# Side-chain changes in a minibinder against a HicB family protein

The starting design is a 75-residue minibinder modelled against a putative RNase H-like HicB family nuclease.

Target sequence: MREYLVIFERAADGGWGAYAPDLPGLGVVGDTREEADTLIREGIALHIAGLHEDGLPIPEPVTTAERIAIAA

Starting binder: GYRVWSSKDSVFIWDLNTKNLYIVAKTGVILFEGLNEADVQRLLARYGAREVTAPVKDTDRENLRAVAKRVLDAQ

Modelled complex:
Amino acid sequence: MREYLVIFERAADGGWGAYAPDLPGLGVVGDTREEADTLIREGIALHIAGLHEDGLPIPEPVTTAERIAIAA
Amino acid sequence: GYRVWSSKDSVFIWDLNTKNLYIVAKTGVILFEGLNEADVQRLLARYGAREVTAPVKDTDRENLRAVAKRVLDAQ
């Protein structure tokens, strides 16, 4: 079972984008955070299925993220 | 140019210059960058999508959801 980091970005207009750094060439936009979450999950599944059908290797999830506190 | 397909509730727009495929649904858009035709055809088959005639201009790139709405409403 593989777990990919997903980045969610809020746009100024209140919409949401999402992508996975370890799965390049895939992105989604939704009107809400929940819609973007649903779309990126569907997009990842489609992307991985396409790689599998083409006999291509599935990229390893190598990206992590961390919140770093900065004293102001 | 663009090629356009429609399924029950989604519209597929393939930009023939960039090879970007936009899958436009009511909830939002999924973008795949740089797909070849075989990849596009496999995705279309998964959705049961059929090609439609729909004019898409480069100026429509910023509002693909409006294009998709016109296509779905015409069905």

The binder's fourth strand pairs with a target strand through backbone hydrogen bonds and sets Ile30 and Phe32 against the neighboring target helix. Around this core, the binder's two helices face several acidic target residues. Every structure and binding outcome here comes from computation, and none is measured. Each variant is compared with the reference, the best design so far.

## p.Ser10Arg

Binder Ser10 sits in a loop and has no lasting contact with the target. Introduced here, arginine is a predicted improvement for binding, and this variant becomes the reference. Arg10 forms a salt bridge with target Glu42, and binder Thr27 gains a backbone hydrogen bond to target Asp31. The longer reach toward Glu42 may help, though the bridge itself need not be the cause.

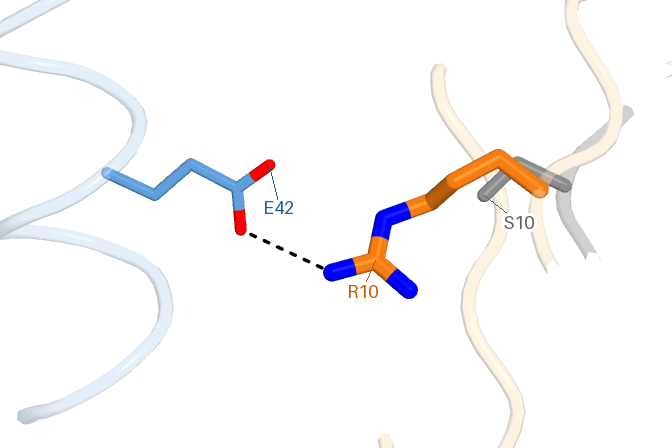
The p.Ser10Arg change beside target Glu42, with the old side chain gray, the new one orange and the target blue. The close-ups each come from a single predicted structure, whose polar contacts are dashed; the text goes by what most predictions agree on, which may be fewer bonds.

## p.Asp60Ser + p.Arg61Lys

Neither binder Asp60, in a loop, nor Arg61, in the second helix, steadily touches the target. With serine and lysine in their places, the binder's hold is expected to tighten, and both carry forward. Lys61 pairs with target Asp13. Shedding a negative charge may also suit this acidic surface, so neither change gets sole credit.

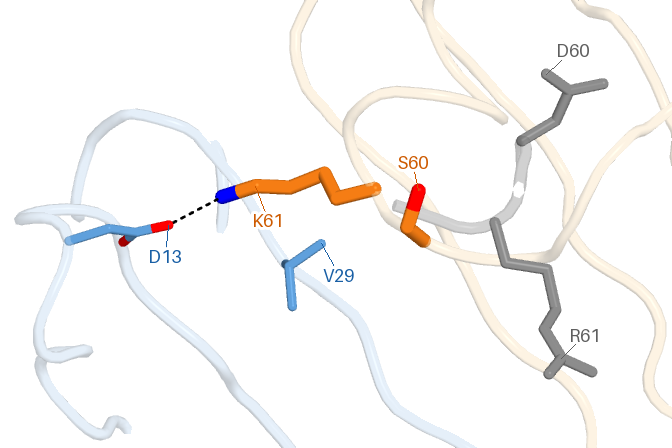
The p.Asp60Ser + p.Arg61Lys changes near target Asp13 and Val29, with the old binder overlaid on the new pose.

## p.Arg10Lys + p.Ile30Phe

Binder Arg10 bridges to target Glu42, while Ile30 nestles among target Val28, Leu39, Glu42 and Gly43. Predicted binding for this variant is far weaker than for the reference, which stays. The binder cannot be placed reliably. A bulky ring may not fit where isoleucine does, but the two changes are not separated.

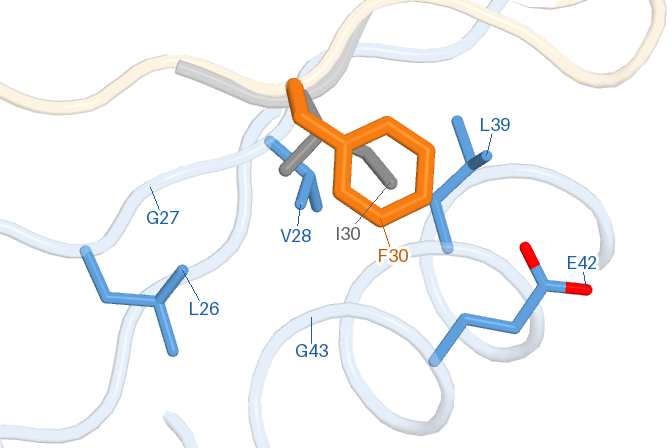
The p.Ile30Phe change among target Leu26, Gly27, Val28, Leu39, Glu42 and Gly43.

## p.Glu33Ala + p.Leu43Lys

Binder loop residue Glu33 shares a backbone hydrogen bond with target Gly25, and Leu43, in the first helix, leans on target Leu46. The pair leaves the modelled binder neither more nor less potent, and is dropped. Ala33 keeps the backbone bond, which needs no particular side chain. Lys43 only grazes target Leu46, and binder Thr27 loses its backbone bond, apparently at little cost.

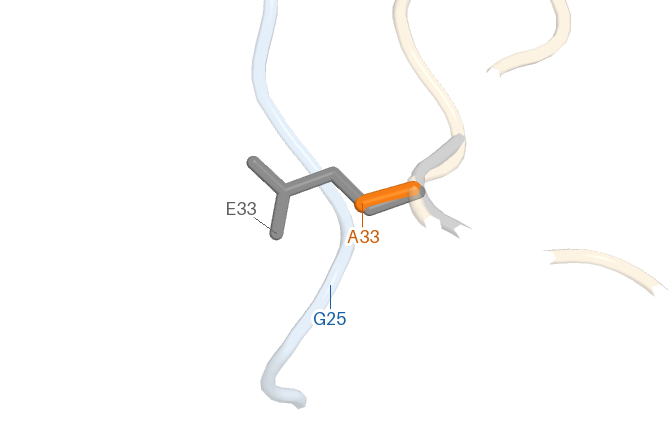
The p.Glu33Ala change beside target Gly25.

## p.Arg46Phe

Arg46, in the binder's first helix, forms a salt bridge with target Glu53. The phenylalanine variant is predicted to bind less avidly than the reference and is set aside. The ring rests against target Leu46, a nonpolar contact that probably fails to repay the lost charge pair.

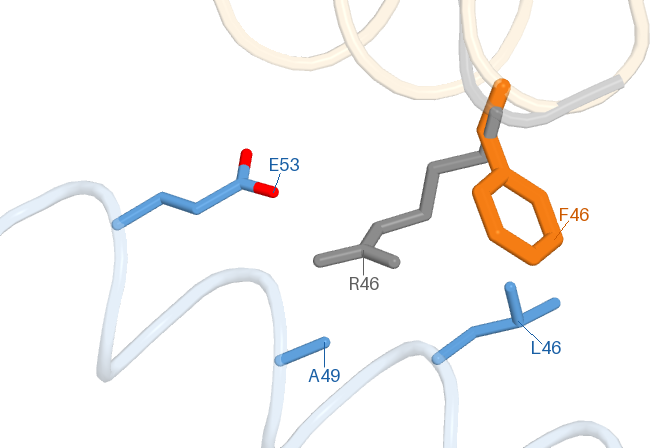
The p.Arg46Phe change near target Leu46, Ala49 and Glu53.

## p.Arg46Lys

The same binder arginine, partner to target Glu53, now becomes lysine. In the model this seems inconsequential for binding, so arginine stays. Lys46 preserves the bridge, suggesting that positive charge matters more here than exact shape.

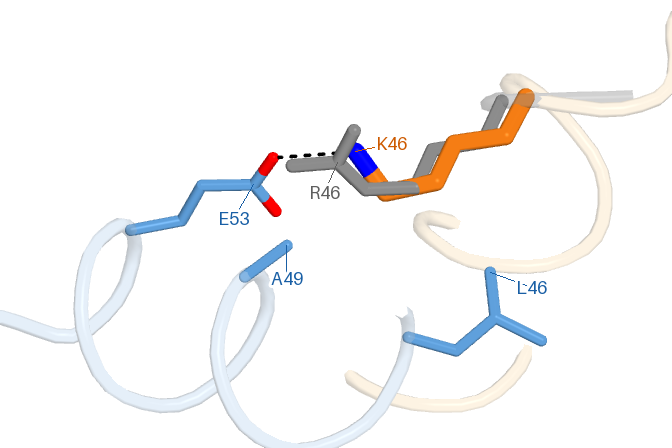
The p.Arg46Lys change near target Leu46, Ala49 and Glu53.

## p.Leu43Tyr

Binder Leu43 lies against target Leu46. Tyrosine here is computed to be a neutral change and is not kept. It meets the same target leucine, so this position seems to have room for a larger side chain without rewarding it.

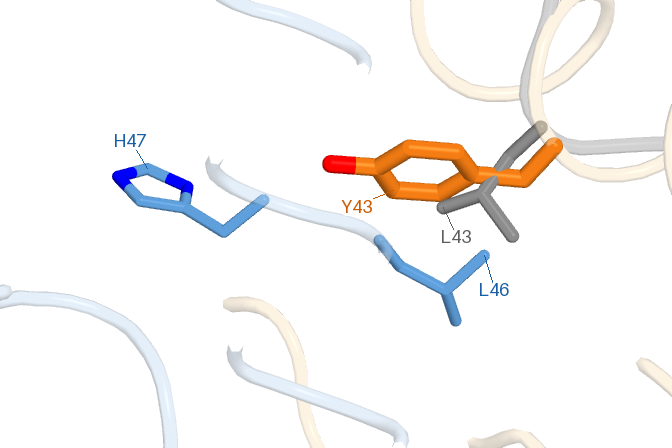
The p.Leu43Tyr change beside target Leu46 and His47.

## p.Arg10His

Binder Arg10 pairs with target Glu42. With histidine there, the binder's grip is expected to hold steady, and the reference stands. His10 hardly reaches Glu42, and binder Thr27 loses its bond to target Asp31. Neither interaction appears essential, and the contacts leave histidine's parity with arginine unexplained.

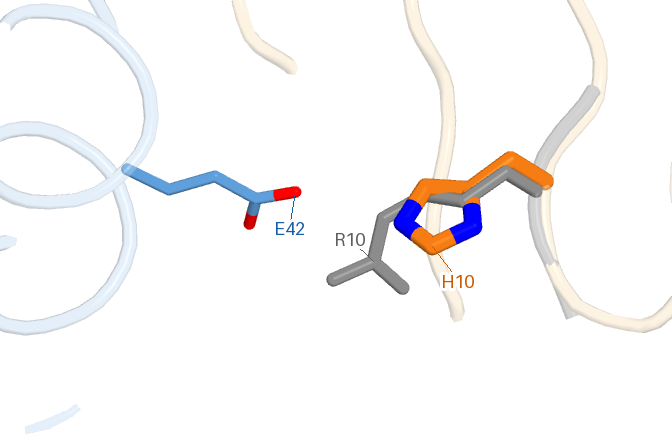
The p.Arg10His change beside target Glu42.

## p.Glu33Trp + p.Arg46Leu

Binder Glu33 lies against target Gly25, and Arg46 bridges to target Glu53. This variant's computed binding strength falls far below that of the reference, so it is discarded. Trp33 keeps the backbone bond and spreads over target Gly25, Leu26 and Gly27, while the new leucine only brushes target Leu46. The missing salt bridge probably contributes, and tryptophan may add its own cost.

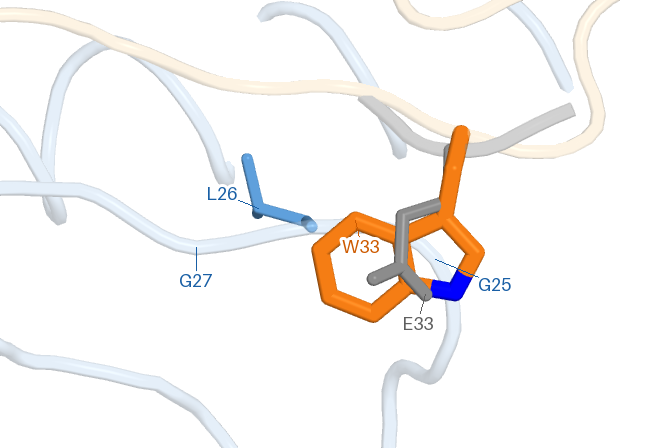
The p.Glu33Trp change against target Gly25, Leu26 and Gly27.

## p.Arg42Lys

Arg42, in the binder's first helix, touches target Glu53 and bridges to Asp54. Lysine leaves predicted potency about the same and is not adopted. It gives up the Glu53 contact but still pairs with Asp54, which may be all this position needs.

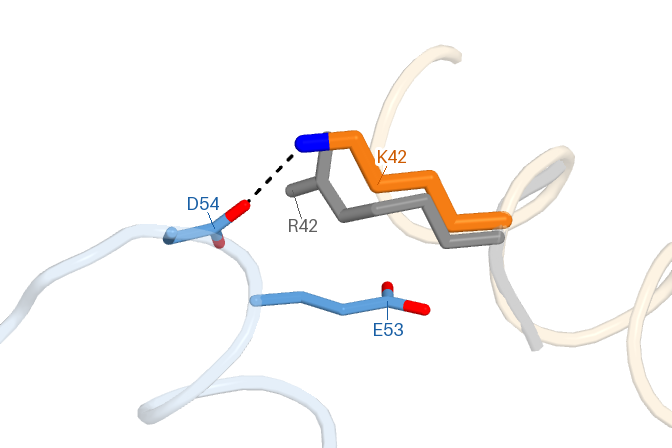
The p.Arg42Lys change near target Glu53 and Asp54.

## p.Asp39Gln + p.Leu43Ile

In the same binder helix, Asp39 sits near the like charge of target Asp54, and Leu43 contacts target Leu46. This variant is expected to bind more avidly and becomes the reference. Gln39 hydrogen-bonds to Asp54, while Ile43 has no persistent target contact. Trading repulsion for a hydrogen bond is a plausible reason, although neither change is tested alone.

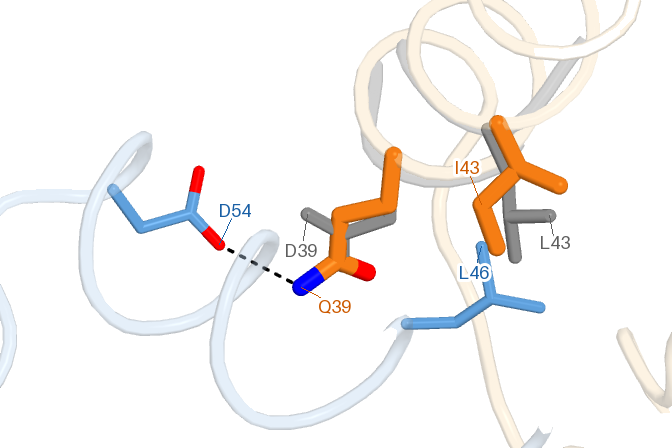
The p.Asp39Gln + p.Leu43Ile changes near target Leu46 and Asp54.

## p.Ile30Lys

Binder Ile30 fills the space between target Val28, Leu39, Glu42 and Gly43. In the model, lysine here seems strongly unfavorable to binding, so isoleucine stays. Lys30 still touches Val28 and Leu39 and bridges to Glu42, but binder Arg10 and Tyr47 lose their bonds to that glutamate. Binder Thr27 loses its backbone bond too, while Ile43 picks up target Leu46. Placing a charge in this largely nonpolar site probably costs more than the bridge returns.

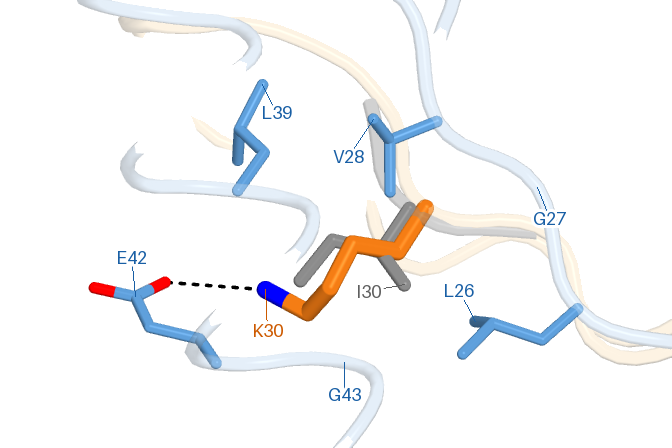
The p.Ile30Lys change among target Leu26, Gly27, Val28, Leu39, Glu42 and Gly43.

## p.Leu31His + p.Lys61Tyr

Binder strand residue Leu31 pairs its backbone with target Gly27, and Lys61 bridges to target Asp13. Together these changes are predicted to be neutral, and neither is kept. His31 adds a hydrogen bond to the Gly27 backbone, and Tyr61 meets target Val29 and hydrogen-bonds to Asp31. These gains may just offset losing the Asp13 bridge and the packing between the two chains' Val29 residues.

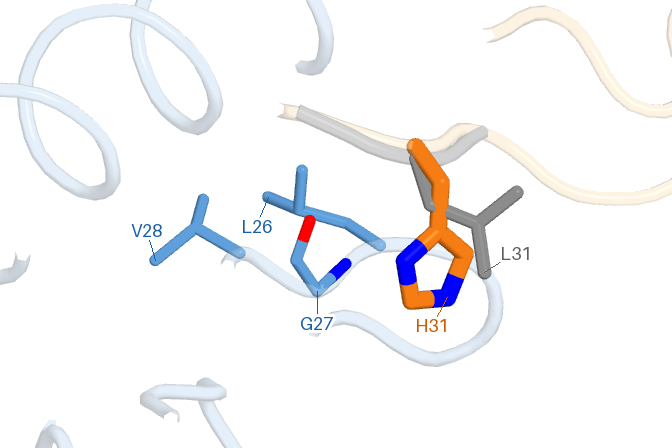
The p.Leu31His change beside target Leu26, Gly27 and Val28.

## p.Ile30Arg + p.Leu31Met

Binder Ile30 tucks against target Val28 and Leu39, while Leu31 bonds to target Gly27. With arginine and methionine present, the binder's hold is expected to loosen sharply, and the reference stands. No dependable bound arrangement emerges. A long, charged side chain at position 30 is a likely culprit, given the lysine result, though methionine may contribute.

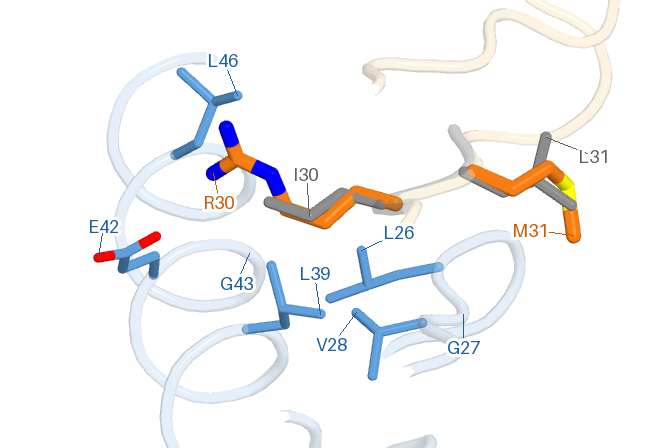
The p.Ile30Arg + p.Leu31Met changes among target Leu26, Gly27, Val28, Leu39, Glu42, Gly43 and Leu46.

## p.Ile30His

Histidine now replaces binder Ile30 between the target's strand and helix. Modelled binding is much weaker than for the reference, and the change is dropped. His30 touches target Val28 and Leu39 and hydrogen-bonds to the latter's backbone. However, binder Arg10 loses its bridge, Thr27 its backbone bond and Phe32 its contact with target Gly43. A polar ring seems to fit poorly and unsettle its neighbors.

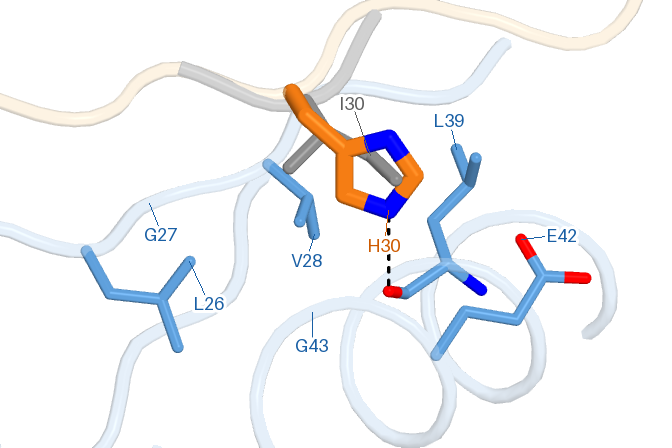
The p.Ile30His change among target Leu26, Gly27, Val28, Leu39, Glu42 and Gly43.

## p.Val29Ile + p.Leu31Lys

Binder Val29 and Leu31 pair with target Val29 and Gly27, respectively. Isoleucine and lysine make the binder no more or less potent in the prediction, and are not retained. The contacts persist, probably because strand pairing relies on backbone atoms.

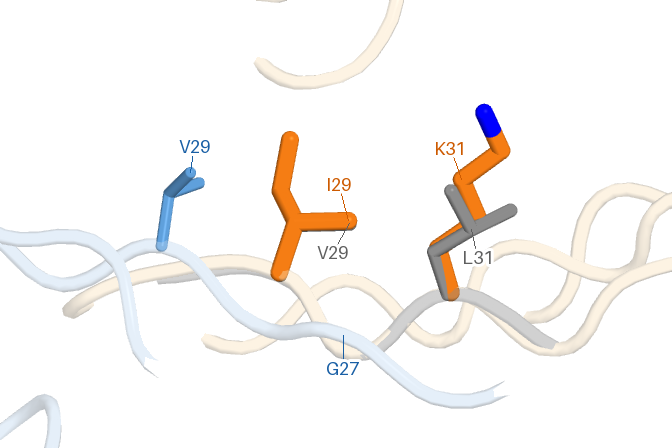
The p.Val29Ile + p.Leu31Lys changes opposite target Gly27 and Val29.

## p.Val29Tyr

Binder Val29 both hydrogen-bonds to and rests against target Val29. The tyrosine variant is expected to bind about as well as the reference, which stays. Both contacts survive, suggesting spare room on this face of the strand.

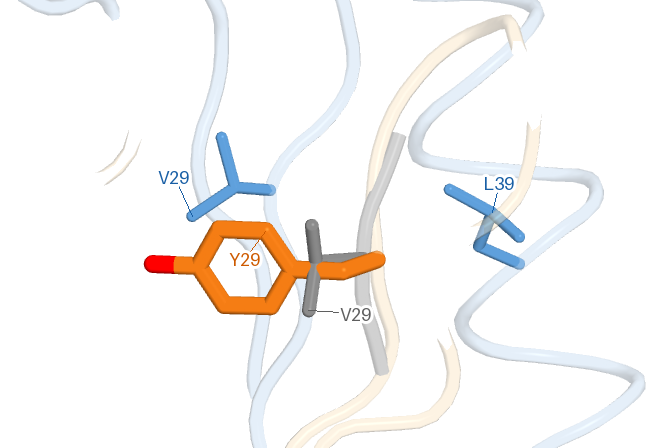
The p.Val29Tyr change near target Val29 and Leu39.

## p.Glu33Ile + p.Arg65Met

Binder Glu33 contacts target Gly25, and Arg65, in the second helix, bridges to target Asp31. The pair seems inconsequential for predicted binding and is not carried forward. Ile33 keeps the Gly25 contacts, while Met65 makes no regular contact. Binder Lys61 switches from target Asp13 to Asp31, perhaps covering for the missing arginine.

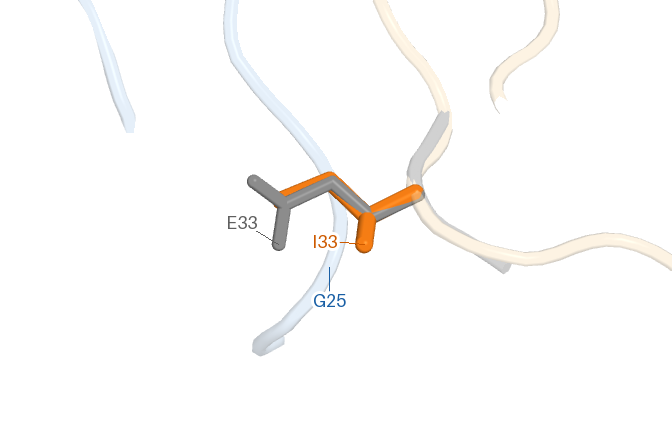
The p.Glu33Ile change beside target Gly25.

## p.Phe32Met + p.Arg65Glu

Binder Phe32 sits among target Leu26, Gly43, Leu46 and His47, while Arg65 pairs with target Asp31. These changes are computed to be neutral together, leaving the reference in place. Met32 reaches only Leu46 and His47, and Glu65 brings a like charge near Asp31. Binder Lys61 again moves from Asp13 to Asp31 and may soften that repulsion, but the contacts do not fully explain the tolerance.

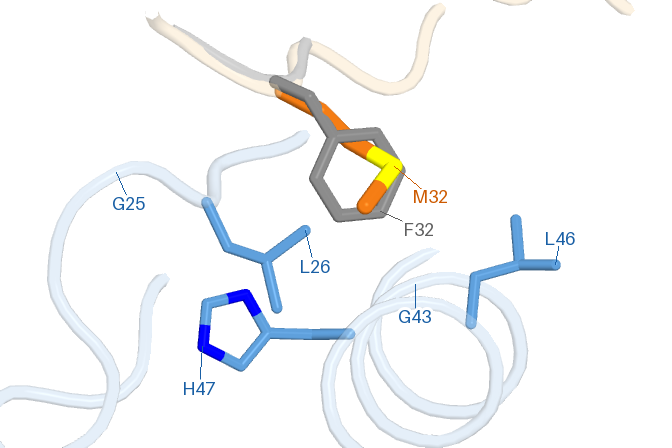
The p.Phe32Met change among target Gly25, Leu26, Gly43, Leu46 and His47.

## What this target wants from a binder

The best design overall carries p.Ser10Arg + p.Asp39Gln + p.Leu43Ile + p.Asp60Ser + p.Arg61Lys. It is predicted to bind far better than the start, through a confidently modelled interface.

Final binder: GYRVWSSKDRVFIWDLNTKNLYIVAKTGVILFEGLNEAQVQRILARYGAREVTAPVKDTSKENLRAVAKRVLDAQ

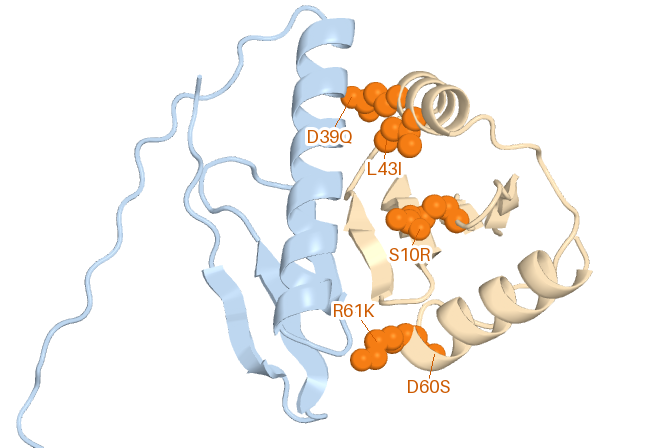
The whole final complex, with the target pale blue, the binder pale orange and side chains that differ from the start as orange spheres.

The predictions favor a binder whose positions 29, 31 and 33 pair with the target's backbone, a job that varied side chains can do. Position 30 is much stricter and favors compact, nonpolar isoleucine. Phe32 extends the nonpolar core, though methionine is tolerated there in a paired change.

Around that core, the models favor positive or neutral polar side chains facing the target's acids. That means arginine or lysine at binder positions 42 and 46, arginine or histidine at 10, and, as tested in pairs, Gln39 with Ile43 and Ser60 with Lys61. The charge at position 65 appears less important. The predictions argue against replacing the positive charge at binder position 46 with a nonpolar group and, above all, against charged or ring-shaped side chains at position 30.